Our target is a DUF4259 domain-containing protein, with this sequence: MATSFQTRSRVMPLHQSPQARPTTVPAVFRAAARIIAANGLWQGDYVPDPFDREMCIPHALRPMSIVAALKCAVSGDPHTWSMLADEAIGVLALRLNDGPEYGDIDSLEEHVDAWGDAEGRTTESAVAVLEAAADANEVAS

Our starting binder is a nanobody of 115 residues: QLQLVESGGGLVQAGGSMRLSCAASRNIDDYSGGWHRQAPGKQRELVAKIVDDHTGYADSVKGRFTISRDNTKNTVYLQMNSLKVEDTAVYYCAALDLDTYDLYWGQGTQVTVSS

This is the structural model for those sequences.
Amino acid sequence: MATSFQTRSRVMPLHQSPQARPTTVPAVFRAAARIIAANGLWQGDYVPDPFDREMCIPHALRPMSIVAALKCAVSGDPHTWSMLADEAIGVLALRLNDGPEYGDIDSLEEHVDAWGDAEGRTTESAVAVLEAAADANEVAS
Amino acid sequence: QLQLVESGGGLVQAGGSMRLSCAASRNIDDYSGGWHRQAPGKQRELVAKIVDDHTGYADSVKGRFTISRDNTKNTVYLQMNSLKVEDTAVYYCAALDLDTYDLYWGQGTQVTVSS
Repeated sequence: MATSFQTRSRVMPLHQSPQARPTTVPAVFRAAARIIAANGLWQGDYVPDPFDREMCIPHALRPMSIVAALKCAVSGDPHTWSMLADEAIGVLALRLNDGPEYGDIDSLEEHVDAWGDAEGRTTESAVAVLEAAADANEVAS
Repeated sequence: QLQLVESGGGLVQAGGSMRLSCAASRNIDDYSGGWHRQAPGKQRELVAKIVDDHTGYADSVKGRFTISRDNTKNTVYLQMNSLKVEDTAVYYCAALDLDTYDLYWGQGTQVTVSS
């Protein structure tokens, strides 16, 4: 009778409420922190199993790199570019130790990724750095 | 806003089974559900998650633990089989609002596996 197979659930949008998404950099940091707290920190590119060979959970619900979580917080998709996500990535990169004062977005993403991939980083340390970035940037919403 | 209450924890011998329940104060169809645990002296770690009919598990529990949900009761379950002493921890239910990314936690339930 019932199989566990639900073909259409893989193509259905997870969310449809754009006004529920953050619109400020501090809100992006807080949403990304919650995403990582719920799903886990991934030490690698974006998400594990990016070609879906082993995992069936949607990418937006997998462990994520910090860059992926910032992108996901804005759009619901850890792979989607946006101006707000890029701004948040840049702000975070400049707060991290040994970060460049300036750089193109690829350099800033790489710096955040290097921080997240460092030995000893955990889900809790990623959450903490994102919440600290949010606190420091709540000057004006 | 959303309240989560865990139940079902306690003392169990290694090799035994236990089921945890997490009752939500309202409908959770638009949330992902999850179970996390924190052993003494360790950081909280994700154990299992569920959204719609998709589930995911930490490697340490894969094949032994099963997460499920009953939307008619607004409840998420964690069935734990073949328990090991290493599974001893406080287990926390979590729910992530998929629209707002608000994250809600229960107060936790102790699971102690004795050898």

The site combines helices and loops. Numbering runs sequentially along each chain, without an antibody scheme. The nanobody's CDR3 lies against a target helix bearing Arg34, Ile35, Ala37, Ala38 and Asn39, while CDR2 meets a target loop that includes Cys56, Ile57 and Leu61. The framework joins in too, with His36 on the target's Ala38, Leu46 on its Asn39, and Gln43 on its Thr122 and Glu124.

All the structures and binding outcomes here are computed, and none has been measured. Each new design is made from the best so far, which we call the working design.

We begin with L103W, in CDR3, where the leucine rests against Arg34 and Ala37 of the target helix. Carrying this mutation, the modelled complex appears less stable than the starting one. The variant has no reliable pose, so we cannot read its contacts, but an indole may simply be a poor match for a surface that accommodates leucine.

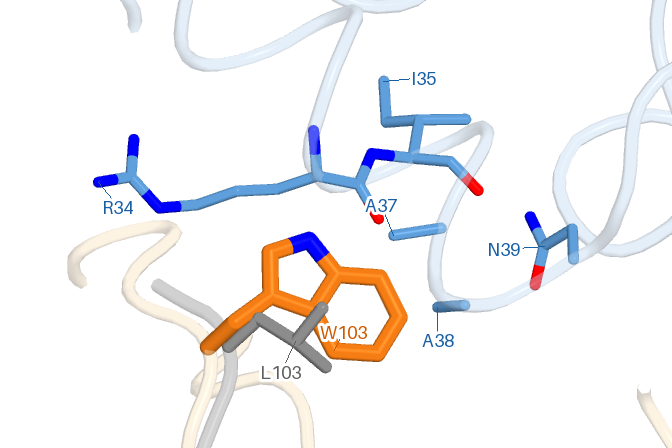
L103W is laid onto the earlier pose near target Arg34, Ala37 and Ala38, with the old side chain gray, the new one orange and target residues blue. Only one of the repeated predictions is pictured each time, with dashes for its possible hydrogen bonds; some don't hold up in repeat predictions, and the text doesn't count them.

Next comes T55F/L96T/D99T. The binder's Leu96 sits on target Ala38, while Thr55 only grazes the target's Cys56 and Ile57, and Asp99 its Ala20 and Arg21. The predicted consequence is weakened binding, and the binder's placement becomes uncertain. A short, polar threonine could leave Ala38 less well covered, though any of the three mutations may be responsible.

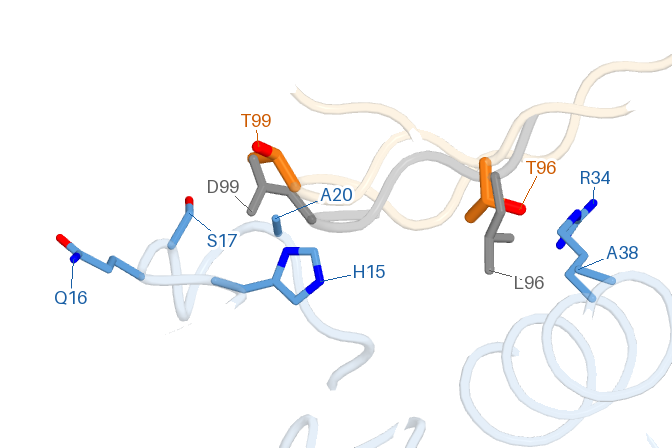
D99T and L96T are laid onto the earlier pose, with target residues including Ser17, Ala20, Arg34 and Ala38.

D53L changes a CDR2 aspartate that has no lasting contact with the target. Following this mutation, the complex shows impaired binding in the prediction. No dependable pose emerges, and the old contacts do not explain the loss. Perhaps the loop prefers a polar residue here.

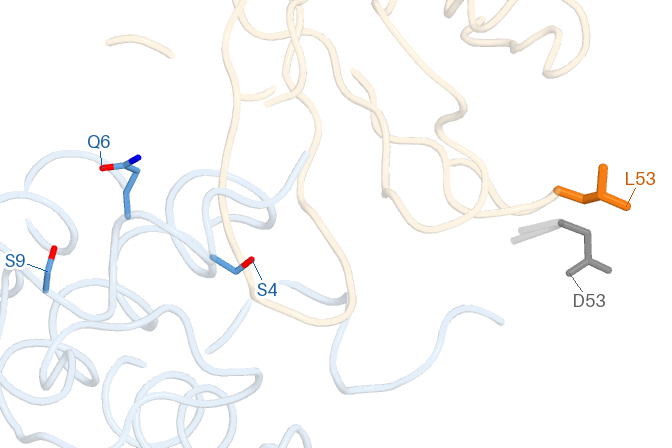
D53L is shown with target Ser4, Gln6 and Ser9.

The D102L variant replaces a CDR3 aspartate that just brushes the target's Arg34. It is predicted to be a weaker binder than the working design. Its contacts are unresolved, but removing a negative charge near an arginine plausibly gives up an attraction that acts even without close packing.

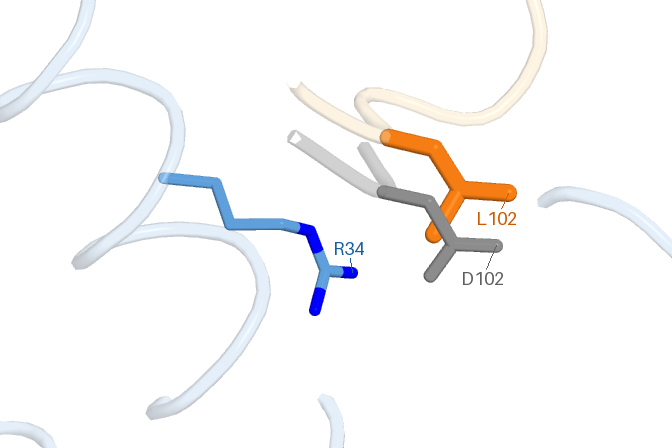
D102L is shown with target Arg34.

Now take K49I/D99Q/D102Y. Lys49, in CDR2, hydrogen-bonds to the target's Asn39 and lies along its Ile57 and Leu61. Asp99 skims target Ala20 and Arg21, and Asp102 skims target Arg34. With these mutations, computed binding comes out weaker than for the working design, and there is no trustworthy pose. Isoleucine cannot supply the lysine's side-chain hydrogen bond, and the charge near Arg34 disappears again, so there are several possible causes.

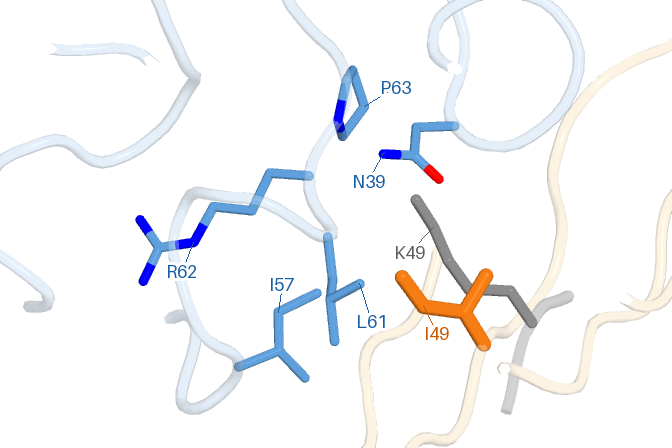
K49I is shown among target Asn39, Ile57, Leu61, Arg62 and Pro63.

L98W/D99A/Y101E lies entirely in CDR3. Leu98 contacts target Leu61, Asp99 has its glancing contacts, and Tyr101 nestles against target Arg21, Ile35 and Ala73. Once these mutations are introduced, the predicted interaction weakens. We cannot place the new side chains with confidence. Glutamate seems ill suited to the nonpolar Ile35 and Ala73, and tryptophan may be too bulky beside Leu61, but neither is tested alone.

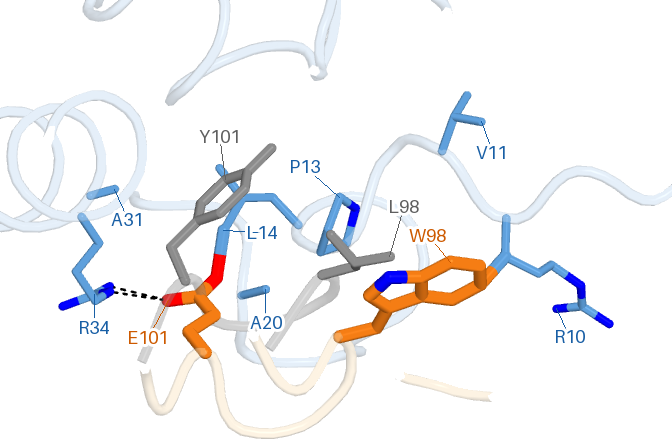
Y101E and L98W are shown with target residues including Val11, Pro13, Ala20, Ala31 and Arg34.

T55I/G56K/D99S alters the rim of the interface. Thr55 lightly touches the target's Cys56 and Ile57, Gly56 its Ile57, and Asp99 its Ala20 and Arg21. Carrying these changes, the modelled complex appears less stable than the working design, with no clear binding arrangement. Such faint original contacts do not tell us why.

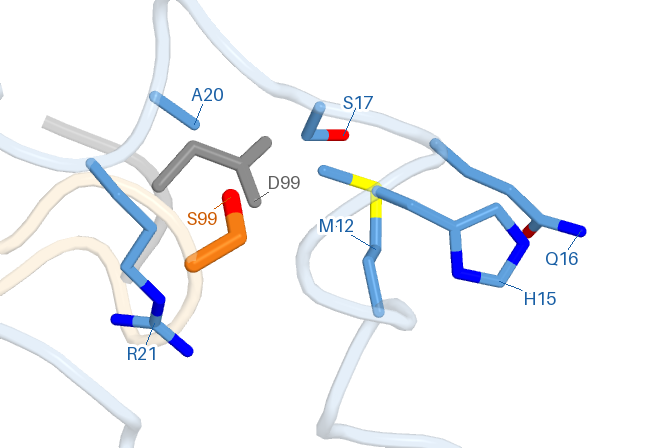
D99S is shown with target Met12, His15, Gln16, Ser17, Ala20 and Arg21.

In T100P, the outgoing CDR3 threonine only just reaches target Ala20. The expected consequence is weakened binding. The pose is uncertain, so we can only reason from chemistry: proline restricts the backbone and removes its amide hydrogen, either of which might disturb the shape of CDR3.

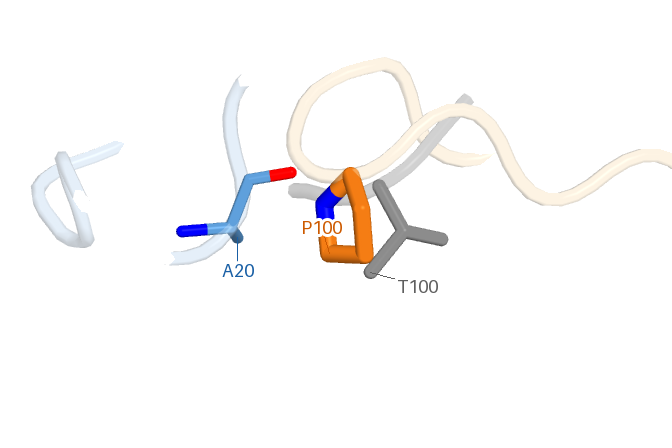
T100P is laid onto the earlier pose beside target Ala20.

L103I returns to the leucine lying on target Arg34 and Ala37. Following this mutation, the complex is predicted to show impaired binding, and its geometry is unsettled. Isoleucine is the same size as leucine but branches closer to the backbone. Together with the tryptophan result, this suggests that the position depends on shape as well as hydrophobicity.

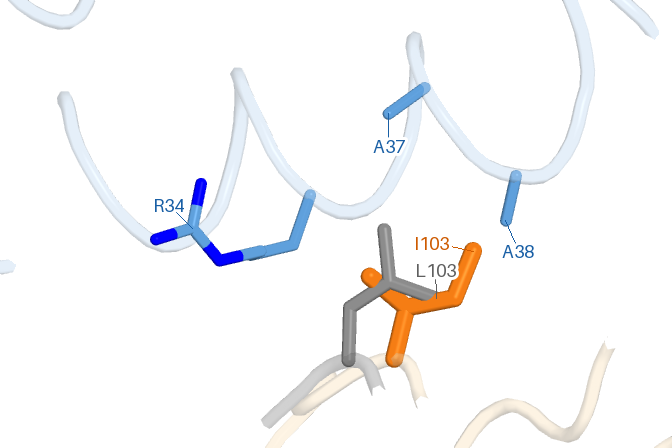
L103I is shown with target Arg34, Ala37 and Ala38.

The K49W variant changes only the lysine that bonds to target Asn39 and leans on target Ile57 and Leu61. It is computed to be the weaker binder, so the starting sequence remains our working design. Although no firm pose is available, both designs lacking Lys49 fit the idea that a slender chain with a polar tip suits this mixed surface.

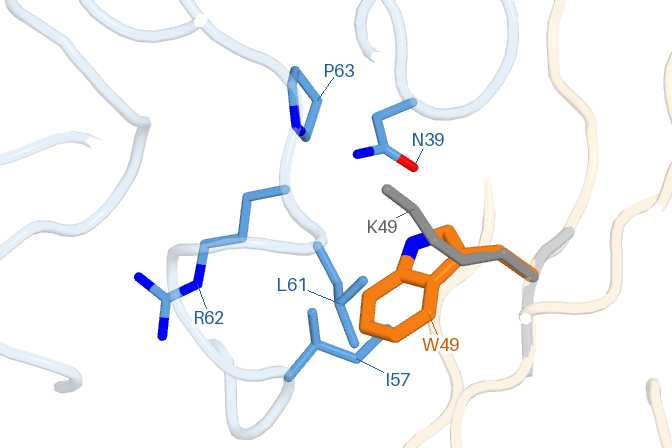
K49W is laid onto the earlier pose near target Asn39, Ile57, Leu61, Arg62 and Pro63.

D99Y changes only the aspartate that grazes target Ala20 and Arg21. With this mutation, predicted binding comes out stronger, and we have a new working design. Tyr99 now packs against the target's Met12. An aromatic ring is a good partner for methionine's flexible, sulfur-containing side chain, which probably accounts for the gain. Notice that the earlier substitutions at position 99 were all nonaromatic and came with other mutations, so they never showed that the aspartate was needed.

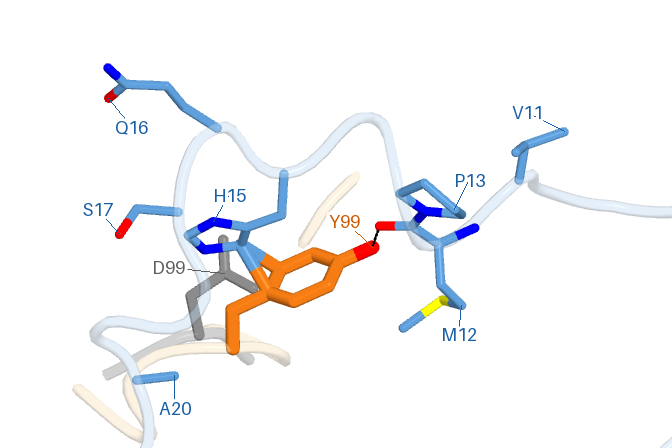
D99Y is shown with target residues including Val11, Met12, Pro13 and Ala20.

On that background comes H54L/T100N/Y101F. In the current complex, His54 lies against target Cys56 and Ile57, and Thr100 brushes target Ala20 and Arg34. Tyr101 covers target Ile35 and Ala73, and its backbone hydrogen-bonds to Arg34. Once the three mutations are introduced, the modelled interaction strengthens greatly, and all are carried forward.

Leu54 keeps the contact with Cys56. Asn100 rests on target Gln19 and makes its own backbone hydrogen bond to Arg34. Phe101 retains the tyrosine's contacts and adds target Cys72 and Gly76. Losing the hydroxyl may let the ring settle into this largely nonpolar patch, while the added hydrogen bond may steady the loop against the helix. The credit belongs to the set, since no design separates its members.

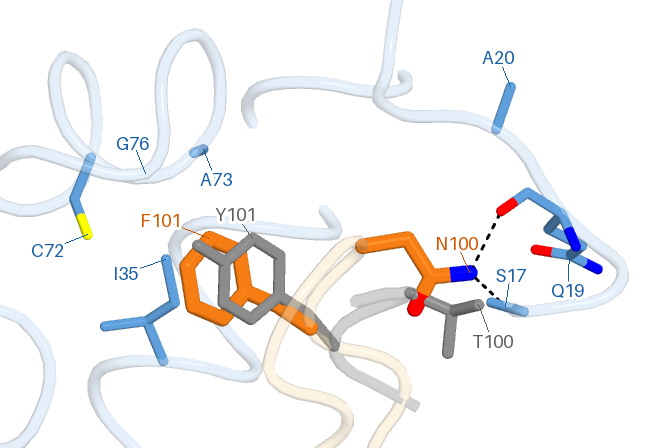
Y101F and T100N are shown with target residues including Gln19, Ile35, Cys72, Ala73 and Gly76.

S32N takes us to CDR1, where the serine sits against target Leu61. Carrying this mutation, the predicted complex appears far less stable than the working design, and the binder can no longer be placed reliably. The likely reading is that space is tight here, and a larger polar amide fits badly against the leucine. We keep Ser32.

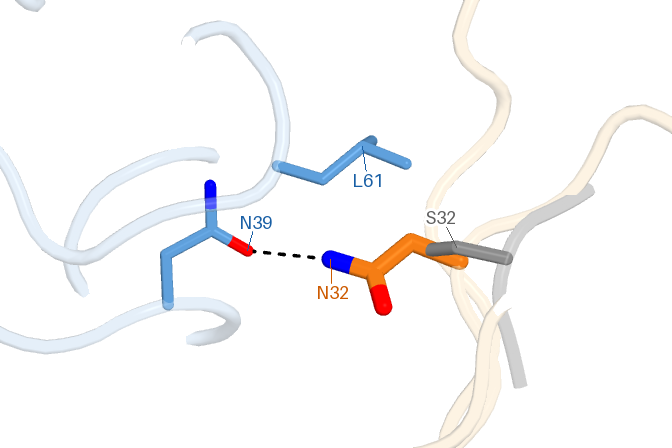
S32N is shown with target Asn39 and Leu61.

Consider I28L/V51I/G56D. Ile28, in CDR1, makes no consistent target contact, Val51 touches target Leu61, and Gly56 scarcely reaches target Ile57. The computed consequence is that binding stays about the same. Leu28 remains out of contact, Ile51 reaches both Ile57 and Leu61, and Asp56 settles against Ile57. The extra contact brings no evident net benefit, and the working design stays as it is.

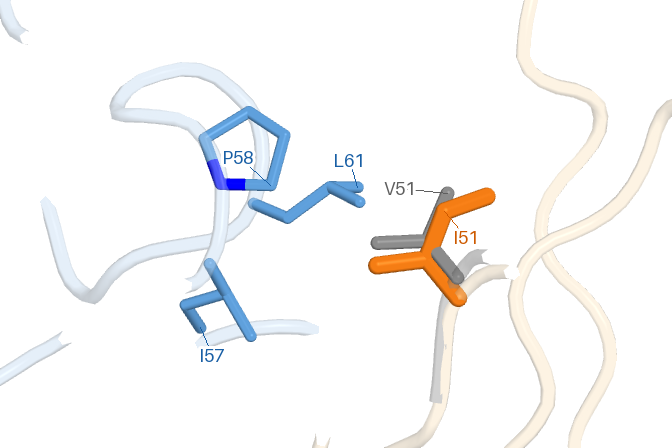
V51I is shown with target Ile57, Pro58 and Leu61.

D52G removes a CDR2 side chain that has no regular partner on the target. Following this mutation, the modelled complex shows impaired binding, so Asp52 stays. Glycine finds no partner either, which leaves the result unexplained by contacts. Its flexibility might loosen the loop.

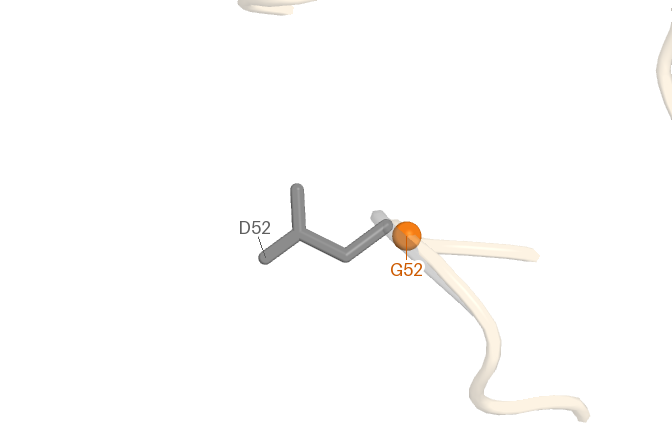
D52G is shown with no target residue near enough to draw.

The I28L/G56D/L98I variant revisits Ile28, which is out of contact, and Gly56, at the edge of target Ile57. It also changes Leu98, which lies on target Leu61. It is predicted to be the stronger binder, and it becomes the working design.

Leu28 still has no steady partner, Asp56 packs against Ile57, and Ile98 stays on Leu61. Elsewhere, the binder's Tyr99 regains its packing on target Met12, which had lapsed, and Lys49 stops packing against Leu61. Since I28L and G56D made little difference alongside V51I, it is tempting to think that isoleucine at 98 helps position CDR3. But those two designs also differ at position 51, so L98I is not isolated.

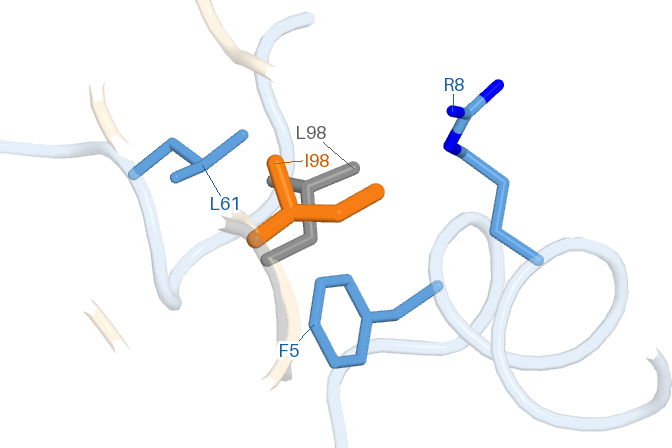
L98I is shown with target Phe5, Arg8 and Leu61.

Now we try L54Y/D56A/D97F. The binder's Leu54 contacts target Cys56, its Asp56 contacts target Ile57, and its Asp97 grazes target Ser17. With these mutations, predicted binding comes out weaker, and we set them aside. Tyr54 spreads over target Cys56, Ile57 and Pro58, Phe97 meets target Pro18, and Val51 picks up Ile57, while Ala56 hardly touches it. The added packing does not explain the decline. Losing two aspartates may cost favorable electrostatics or loop structure, but we cannot separate the effects.

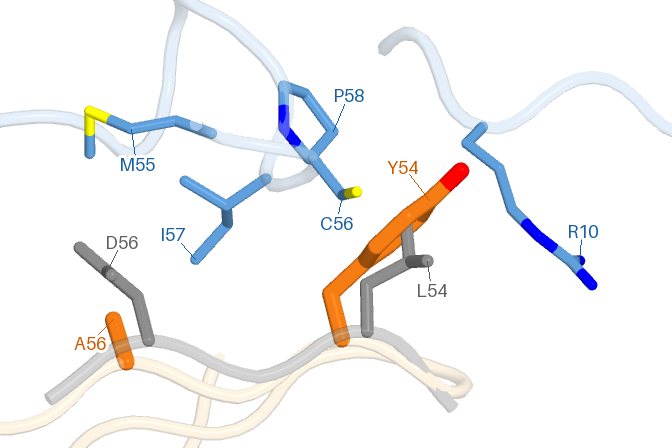
L54Y and D56A are shown with target Arg10, Met55, Cys56, Ile57 and Pro58.

The best design overall therefore carries I28L/H54L/G56D/L98I/D99Y/T100N/Y101F. It is predicted to bind far better than the start, and its interface is modelled with confidence.

Here is its sequence: QLQLVESGGGLVQAGGSMRLSCAASRNLDDYSGGWHRQAPGKQRELVAKIVDDLTDYADSVKGRFTISRDNTKNTVYLQMNSLKVEDTAVYYCAALDIYNFDLYWGQGTQVTVSS

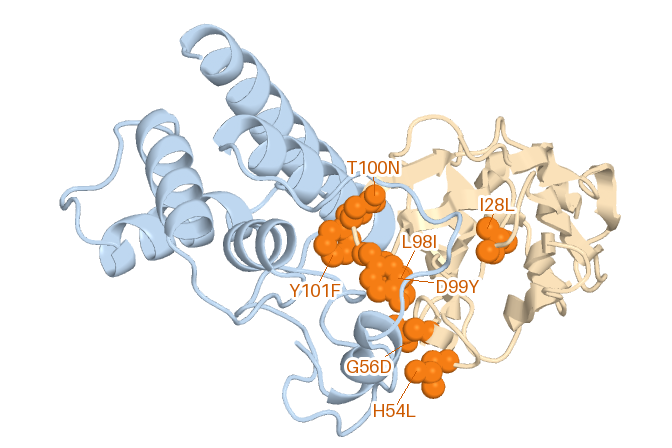
The whole final complex is shown with the target pale blue, the binder pale orange and the side chains that differ from the start as orange spheres.

So what does this target want from a binder? The predictions favor a CDR3 whose nonpolar side chains fit closely. That means an aromatic ring at 99 for the target's Met12, and phenylalanine at 101 for its Ile35, Cys72, Ala73 and Gly76. It means leucines at 96 and 103 against the helix around target Ala38, and isoleucine at 98 against target Leu61. The target's Arg34 serves as a polar anchor, hydrogen-bonding to the backbone of the binder's Asn100 and Phe101 and forming a salt bridge with Asp102.

Outside CDR3, they favor a small serine at 32 and valine at 51 beside target Leu61, with Leu54 and Asp56 meeting the target's Cys56 and Ile57. They favor lysine at 49, which hydrogen-bonds to target Asn39 and the backbone of Leu61. The framework's His36, Gln43, Arg44 and Leu46 and CDR1's Arg26 and Asp30 complete the modelled interface, although no design tests them.

The predictions argue against enlarging Ser32, replacing Lys49, reshaping Leu103 or putting proline at 100. They also discourage giving up the aspartates at 52, 53 and 102, even where these seem to touch little, and adding bulk merely to make more contact.